This page concerns the lasso peptide biosynthesis PqqD family chaperone from unclassified Kitasatospora and a nanobody designed against it. Residues are numbered sequentially along each chain as shown.

Target: MTPRVVPHVTLVRESEAAVLLDKKSGKYFRLNRLGADVFELLSAGQSPEEITETLRKRFPAARERIPEDVLRLVEQLRAARIVVDR

Starting nanobody: QVQLVESGGGLVQAGGSLRLSCAASGITVSNYWMAWYRQDPGKQRALVARITTIGYTSYDDSVKGRFTISRDNAKNTVHLQMNSLKPEDTAVYYCNAKLVNGADGYWGQGTQVTVSS

Predicted complex (target, then binder):
Amino acid sequence: MTPRVVPHVTLVRESEAAVLLDKKSGKYFRLNRLGADVFELLSAGQSPEEITETLRKRFPAARERIPEDVLRLVEQLRAARIVVDR
Amino acid sequence: QVQLVESGGGLVQAGGSLRLSCAASGITVSNYWMAWYRQDPGKQRALVARITTIGYTSYDDSVKGRFTISRDNAKNTVHLQMNSLKPEDTAVYYCNAKLVNGADGYWGQGTQVTVSS
Repeated sequence: MTPRVVPHVTLVRESEAAVLLDKKSGKYFRLNRLGADVFELLSAGQSPEEITETLRKRFPAARERIPEDVLRLVEQLRAARIVVDR
Repeated sequence: QVQLVESGGGLVQAGGSLRLSCAASGITVSNYWMAWYRQDPGKQRALVARITTIGYTSYDDSVKGRFTISRDNAKNTVHLQMNSLKPEDTAVYYCNAKLVNGADGYWGQGTQVTVSS
């Protein structure tokens, strides 16, 4: 029911950039700031609903966009097999 | 060369307070999950508090409401404010740095906290 990040993918932040490193394949995936934040909150155990509320508090000017952006990003991570359902 | 150096431990009476500090070099603390662990005599290290790169905090149930983890990005330090200390809080406290969902972690040398009744 709750999306979870796979254990072999690590996020590395550097300046404005963020990269997911797949430790099994050695491949990497670039993420923008929002993608990195969503990945991190999933890794901390938050649901998409909790992530949406966390980000709305941090970025009140973007309150209306955040729910759609979170859902889209979780789906992108799922399509990439970085996130799985439990 | 990543180095984490804890300070601020000591002897305190029950009900008292201590503030632990972790000074980091070789990493930028805001890019890591920073945490405090403690090791009770004869036991394994246990997570006490964690702060994510975006500032989300979590705590072990035994310390909620008494301990606060915080981060000072300008000084590249992490702190643990410990209030209402109890004898069962007696332990060696370790600073830890870990990549988000990561395998590798860095540890400090630990600082002793002793709470007398």

The structures and the outcomes below were all computed, none measured, so every statement about binding is a prediction.

The first round tested Y56M, in CDR2. The substitution was computed to be favorable and became the reference. In the starting design, Y56 packed against Q46 of the target; M56 turned to L41 instead. A flexible, nonpolar side chain probably suits a leucine better than it would a polar glutamine.

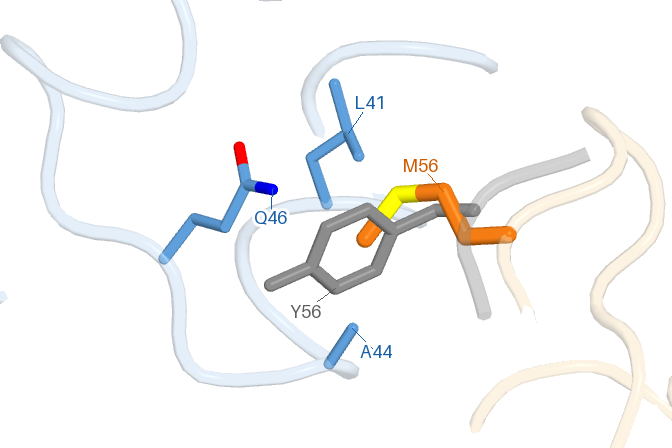
Close-up of Y56M with target residues L41, A44 and Q46; the old side chain is gray, the new one orange and the target blue. Only one of the repeated predictions is pictured each time, with dashes for its possible hydrogen bonds; the text follows the consensus of the predictions, so the two can differ.

Next came T52N, also in CDR2. It was computed to be strongly unfavorable, and the reference stayed as it was. T52 had only grazed the target's E40, whereas N52 packed against it, and the backbone of V100 gained a hydrogen bond to T10. Against that, L99 in CDR3 lost its packing on T10. The contacts do not account for so large a penalty.

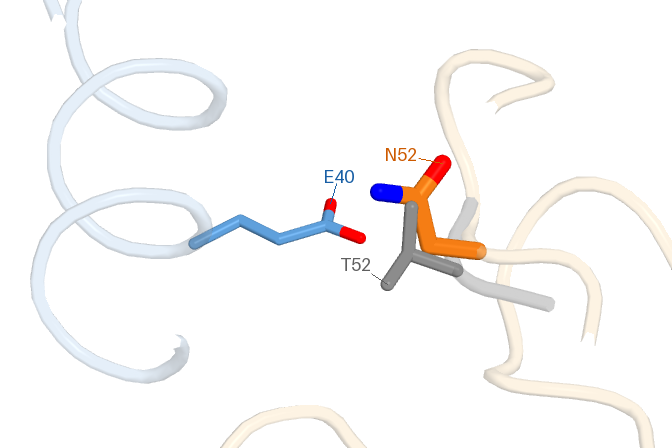
Close-up of T52N with target residue E40.

A combined round followed: T52E, I54L, M56I and L99I. Together they were computed to be strongly unfavorable, so the reference was kept. In it, I54 packed on L41 and R58 and made a backbone hydrogen bond to R58, M56 packed on L41, and L99 packed on T10. The variant could not be placed reliably on the target, so its own contacts are unknown. E52 would put a negative charge near E40, a plausible problem, but the blame cannot be divided among the four.

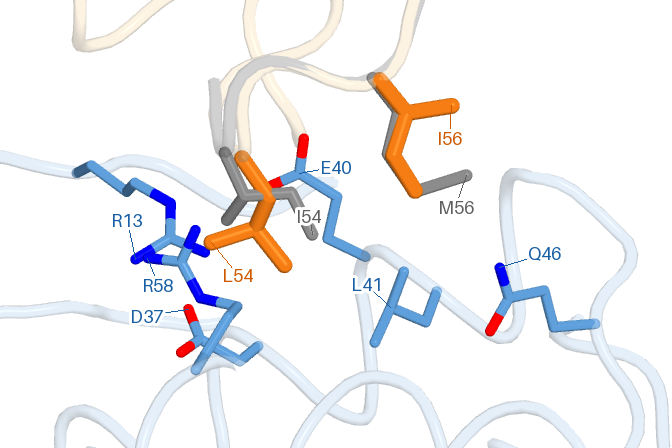
Close-up of I54L and M56I, laid onto the earlier design's pose, with target residues R13, D37, E40, L41, Q46 and R58.

T53K changed a CDR2 residue with several roles. The prediction was strongly unfavorable, and the reference did not change. T53 had packed on R13 and E40 of the target, with side-chain hydrogen bonds to both and a backbone hydrogen bond to E40. No dependable pose emerged for K53. Its positive charge may have been unwelcome beside R13, although E40 close by could have offset some of that.

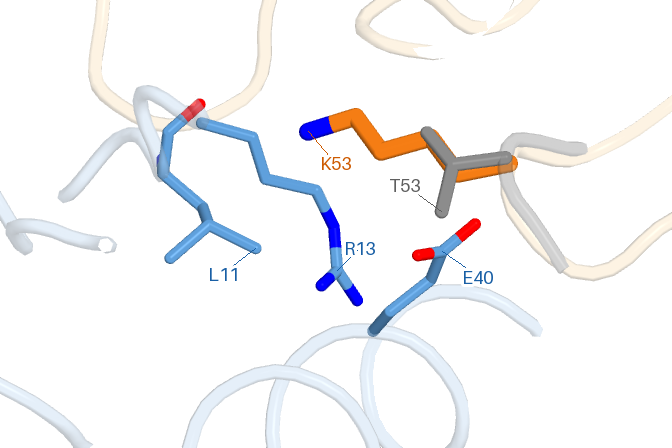
Close-up of T53K, laid onto the earlier design's pose, with target residues L11, R13 and E40.

In CDR3, V100I added a single carbon to a nonpolar side chain. Even so, it was computed to be strongly unfavorable and was not carried forward. The backbone pairing with L11 survived, as did the packing on L11, F39 and E40, and I100 even reached R13. Nothing in these contacts explains the loss.

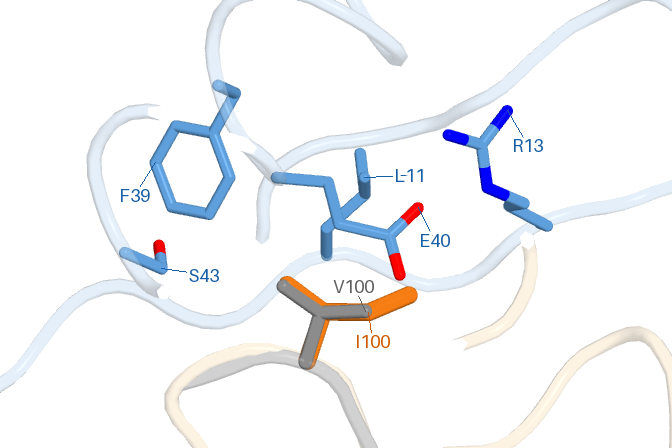
Close-up of V100I with target residues L11, R13, F39, E40 and S43.

The following round joined I54K, L99M, V100S and N101L. The set was computed to be strongly unfavorable, leaving the reference in place. It altered the I54 contacts with L41 and R58, the L99 packing on T10, the V100 contacts with L11, F39 and E40, and N101, whose side chain hydrogen-bonded to the backbone of V6 and V9 while packing on F39. The model found no trustworthy pose. K54 would bring a positive charge towards R58, one possible cost among several that this round cannot separate.

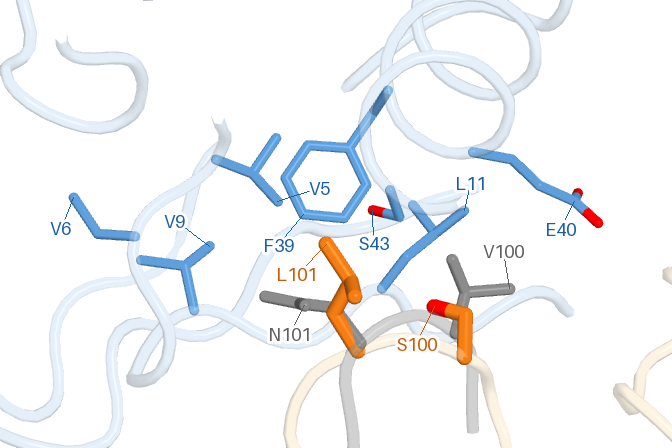
Close-up of N101L and V100S, laid onto the earlier design's pose, with target residues V5, V6, V9, L11, F39, E40 and S43.

N31L, W33P, T53L and N101K were then tried together, across all three CDRs. Strongly unfavorable was again the computed result, and the reference held. N31 had hydrogen-bonded to the backbone of R13 and packed on it; W33 had hydrogen-bonded to E40 and packed on E40, S43 and A44. The new side chains had no reliable placement. Proline in place of W33 removes an aromatic surface and a hydrogen-bonding group, which probably hurt, but its share is unknown.

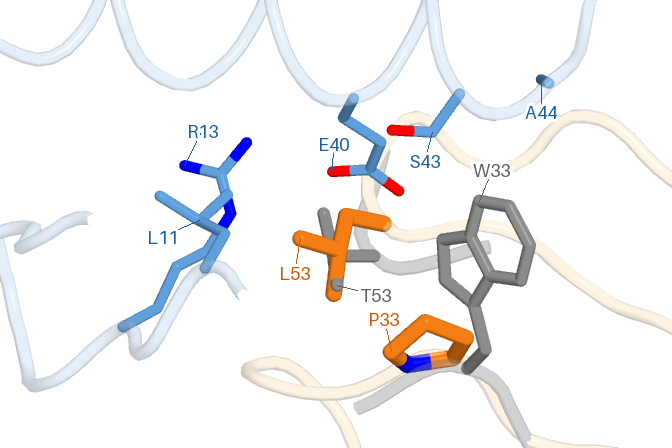
Close-up of T53L and W33P, laid onto the earlier design's pose, with target residues L11, R13, E40, S43 and A44.

N101L was next tested alone. By itself it was computed to be strongly unfavorable, so N101 remained in the reference. Its side chain had reached the backbone of V6 and V9 in the target's N-terminal segment. Leucine cannot form those side-chain hydrogen bonds, and that is the likely reason for the drop, though the variant had no dependable pose to check.

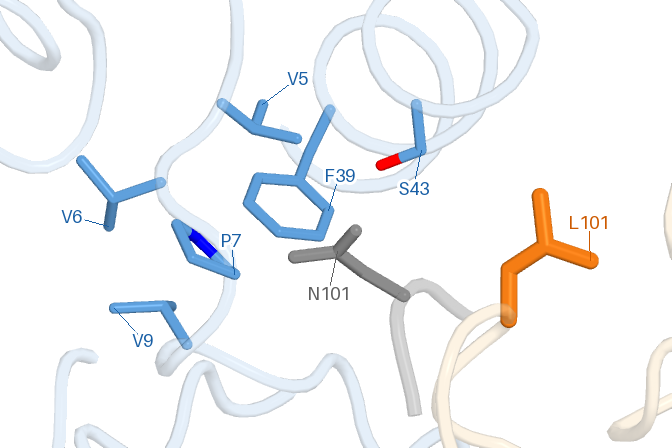
Close-up of N101L, laid onto the earlier design's pose, with target residues V5, V6, P7, V9, F39 and S43.

T53S made a gentler change at position 53. It was computed to be unfavorable, by a smaller margin than T53K, and the reference stood. S53 kept its side-chain and backbone hydrogen bonds to E40 but lost the hydrogen bond to R13 and the packing on E40. T52 and the backbone of I54 gained hydrogen bonds to E40 without rescuing the result. The smaller side chain probably filled the site less well.

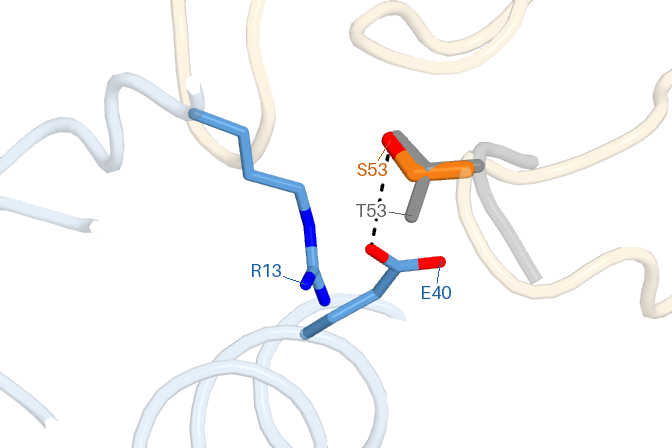
Close-up of T53S with target residues R13 and E40.

Another group combined R50E, T52I, G102P and A103L. It was computed to be strongly unfavorable and was set aside. In the reference, all four residues sat at the edge of the interface, lightly touching A44, E40, T10 and K23 respectively. The variant had no reliable pose, and the slight original contacts do not show which change mattered.

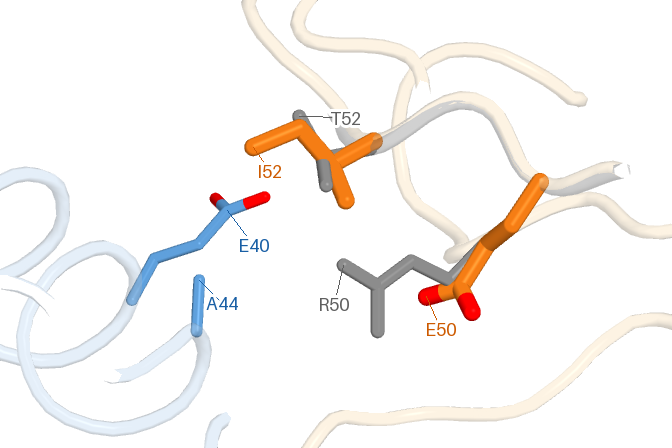
Close-up of T52I and R50E, laid onto the earlier design's pose, with target residues E40 and A44.

G102K placed a long, charged side chain in CDR3. The substitution was computed to be strongly unfavorable, and G102 was retained. K102 touched T10 as lightly as glycine had, and T52 gained a hydrogen bond to E40. The contacts leave the penalty unexplained; K102 simply found no partner for its charge.

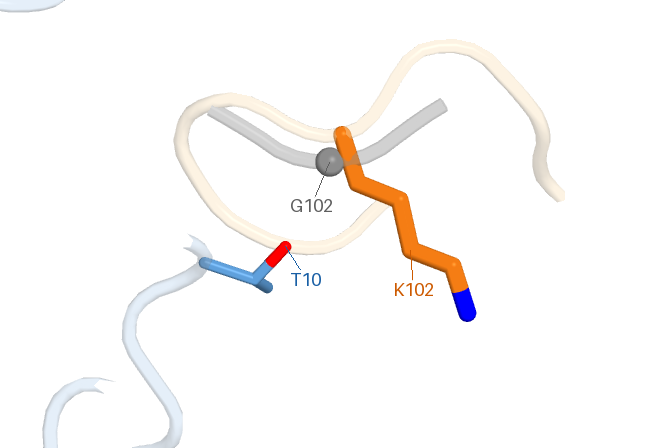
Close-up of G102K with target residue T10.

G102A tested a much smaller addition at the same site. This was computed to be favorable, and A102 entered the reference. Its own contact with T10 stayed slight, while the neighboring N101 gained packing on S43. Alanine may hold the loop a little more firmly than glycine, but the contacts do not prove it.

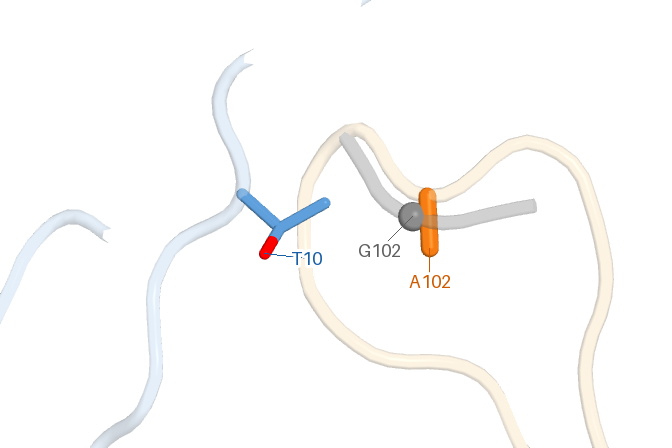
Close-up of G102A with target residue T10.

M56Y put the original tyrosine back, now alongside A102. It was computed to be unfavorable, and M56 stayed. Y56 exchanged the contact with L41 for one with Q46, N31 no longer packed on R13, and N101 picked up V5. As in the first round, the nonpolar match between M56 and L41 seems to have been worth more here.

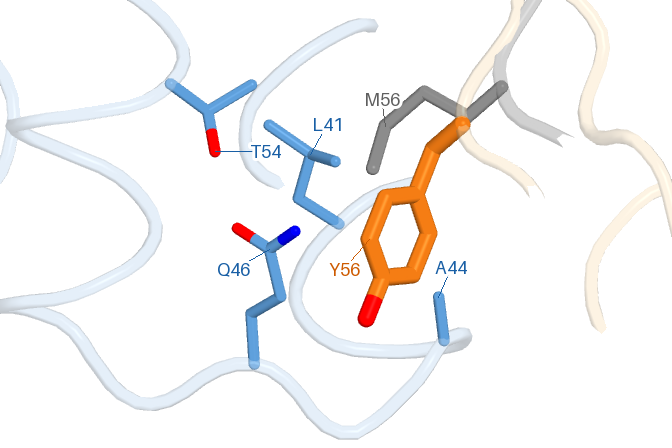
Close-up of M56Y with target residues L41, A44, Q46 and T54.

M56Y returned in company with T57I, A102S and A103P. The combination was computed to be strongly unfavorable, and the reference was unchanged. This time Y56 both packed on L41 and hydrogen-bonded to Q46, T52 hydrogen-bonded to E40, and I54 packed on E40. S102 and P103 only skimmed K23, and I57 had no steady contact. Apparent gains at the interface thus came with a poor prediction, for reasons the contacts do not reveal.

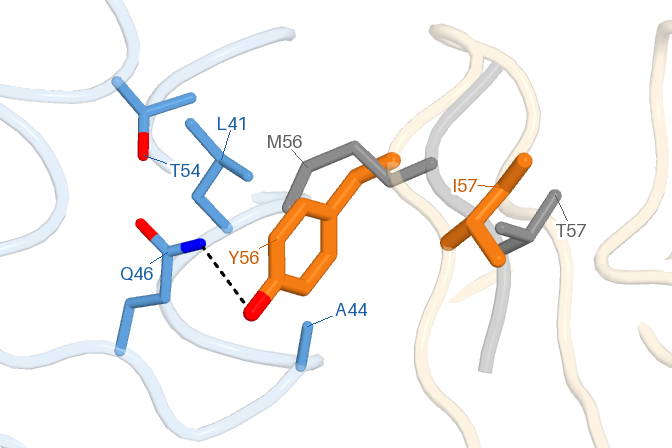
Close-up of M56Y and T57I with target residues L41, A44, Q46 and T54.

I54F enlarged a nonpolar side chain in CDR2. On its own it was computed to be unfavorable, so I54 stayed. F54 packed more widely, on D37, E40, L41, L55 and R58, but the backbone hydrogen bond to R58 disappeared and T53 lost both its hydrogen bond to R13 and its packing there. The bulkier ring probably gained surface at its neighbor's expense.

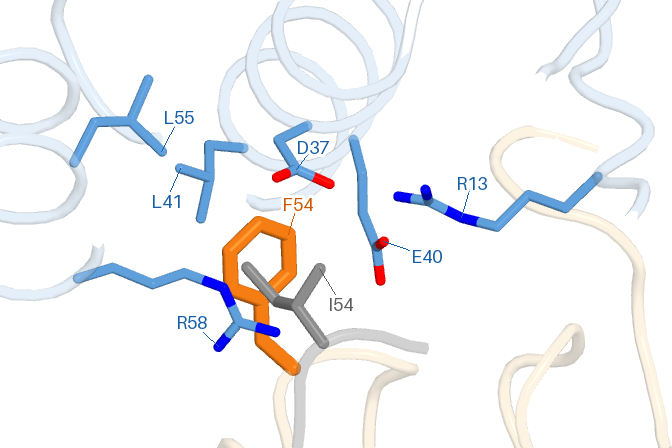
Close-up of I54F with target residues R13, D37, E40, L41, L55 and R58.

N31T, I54V, L99T and V100D formed the next set. It was computed to be strongly unfavorable, and the reference was kept. These positions had contacted R13, L41 and R58, V12, and the L11, F39 and E40 patch, in that order. There was no dependable pose for the variant. D100 would set a negative charge near E40 and a polar group against L11 and F39, a likely fault, though not one this round isolates.

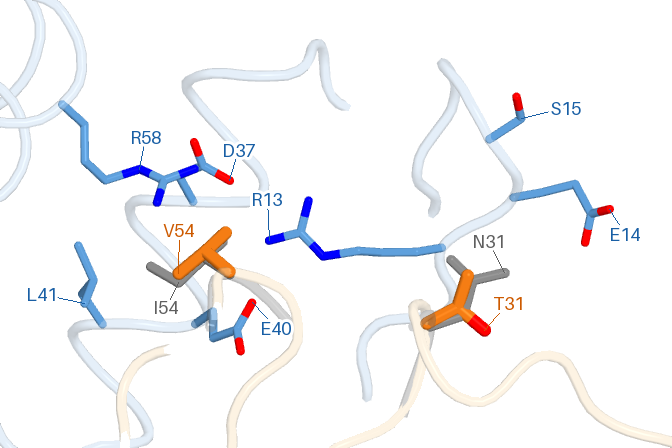
Close-up of I54V and N31T, laid onto the earlier design's pose, with target residues R13, E14, S15, D37, E40, L41 and R58.

T53I replaced the threonine with a nonpolar side chain. Alone, it was computed to be strongly unfavorable and was not adopted. I53 still packed on R13 and E40 and kept its backbone hydrogen bond to E40, but, lacking a hydroxyl, it lost the side-chain hydrogen bonds to both. That loss is the probable cause, in this setting at least.

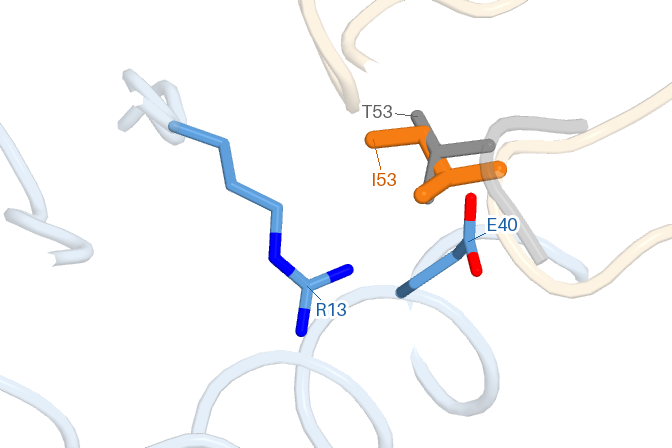
Close-up of T53I with target residues R13 and E40.

The same T53I was then combined with I54F, M56Y and A102S. Together they were computed to be favorable, and all four entered the reference. F54 now packed on R13, E16, A17, R33, A36 and E40, with backbone hydrogen bonds to E40 and R58. Y56 hydrogen-bonded to D37 and R58 and packed on both, as well as on L41, T54 and L55. I53 packed on R13 and made backbone hydrogen bonds to R13 and E40. In exchange, V100 lost its backbone pairing with L11 and N101 its packing on F39. The first three substitutions had each been unfavorable alone, so the gain probably depends on the new arrangement they share; S102, which only brushed K23, was never tested singly.

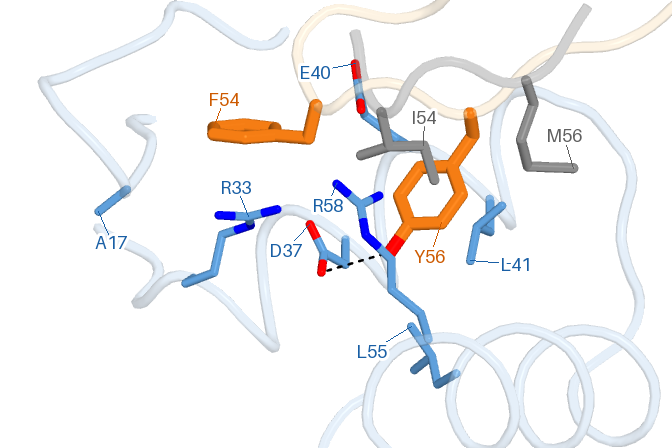
Close-up of I54F and M56Y with target residues A17, R33, D37, E40, L41, L55 and R58.

F54R tested that new aromatic. It was computed to be strongly unfavorable, and F54 remained. R54 formed salt bridges with E14 and D37, but it sat near the like-charged R33 and no longer packed on R13, E16 or A17. I53 also lost its contacts with R13, keeping only those with E40. The lost aromatic packing probably outweighed the new charge pairs.

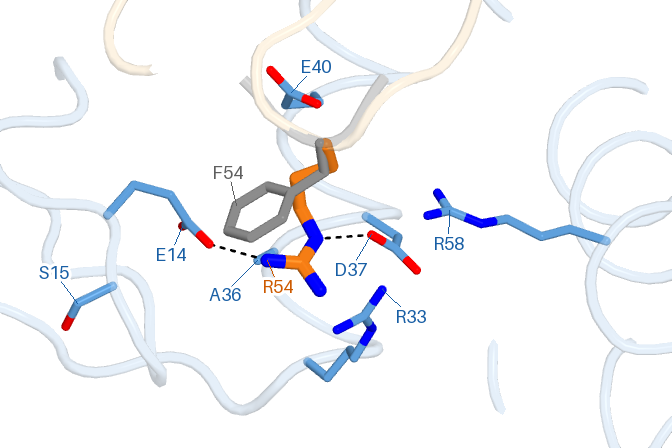
Close-up of F54R with target residues E14, S15, R33, A36, D37, E40 and R58.

The best design overall was therefore the one carrying I53, F54, Y56 and S102. Since Y56 is the original residue, it differs from the start only by T53I, I54F and G102S, and it was computed to be strongly favorable relative to that start.

Final nanobody: QVQLVESGGGLVQAGGSLRLSCAASGITVSNYWMAWYRQDPGKQRALVARITIFGYTSYDDSVKGRFTISRDNAKNTVHLQMNSLKPEDTAVYYCNAKLVNSADGYWGQGTQVTVSS

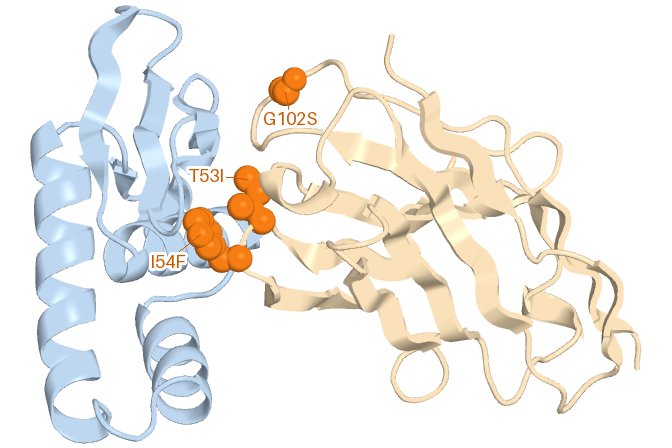
The whole final complex, with the target pale blue, the nanobody pale orange and the side chains that differ from the start shown as orange spheres.

The predictions favor a binder that covers the target's helical face around R33, D37, E40, L41 and R58 with CDR2 while CDR3 holds the N-terminal segment. At position 54, a large aromatic side chain is favored, but only alongside the other CDR2 changes; arginine there is to be avoided. Position 56 depends on its surroundings: methionine suited the earlier arrangement, and tyrosine, which can both pack and hydrogen-bond, belongs to the final one. Position 53 is similar. Threonine was better than serine, lysine or isoleucine when each was tried alone, yet isoleucine is part of the best combination.

In CDR3, the predictions favor keeping N101, whose side chain holds the backbone of V6 and V9, and V100, where even isoleucine was costly. Position 102 favors something small: alanine improved on glycine, serine sits in the final design without having been isolated, and lysine is best avoided. T52 is also worth keeping, since asparagine fared badly there. W33 still engages E40, S43 and A44 in the final model, which argues for retaining it, though it was only ever changed along with other residues. The broader lesson is that neighboring CDR2 residues should be chosen together, because their separate effects did not predict their joint one.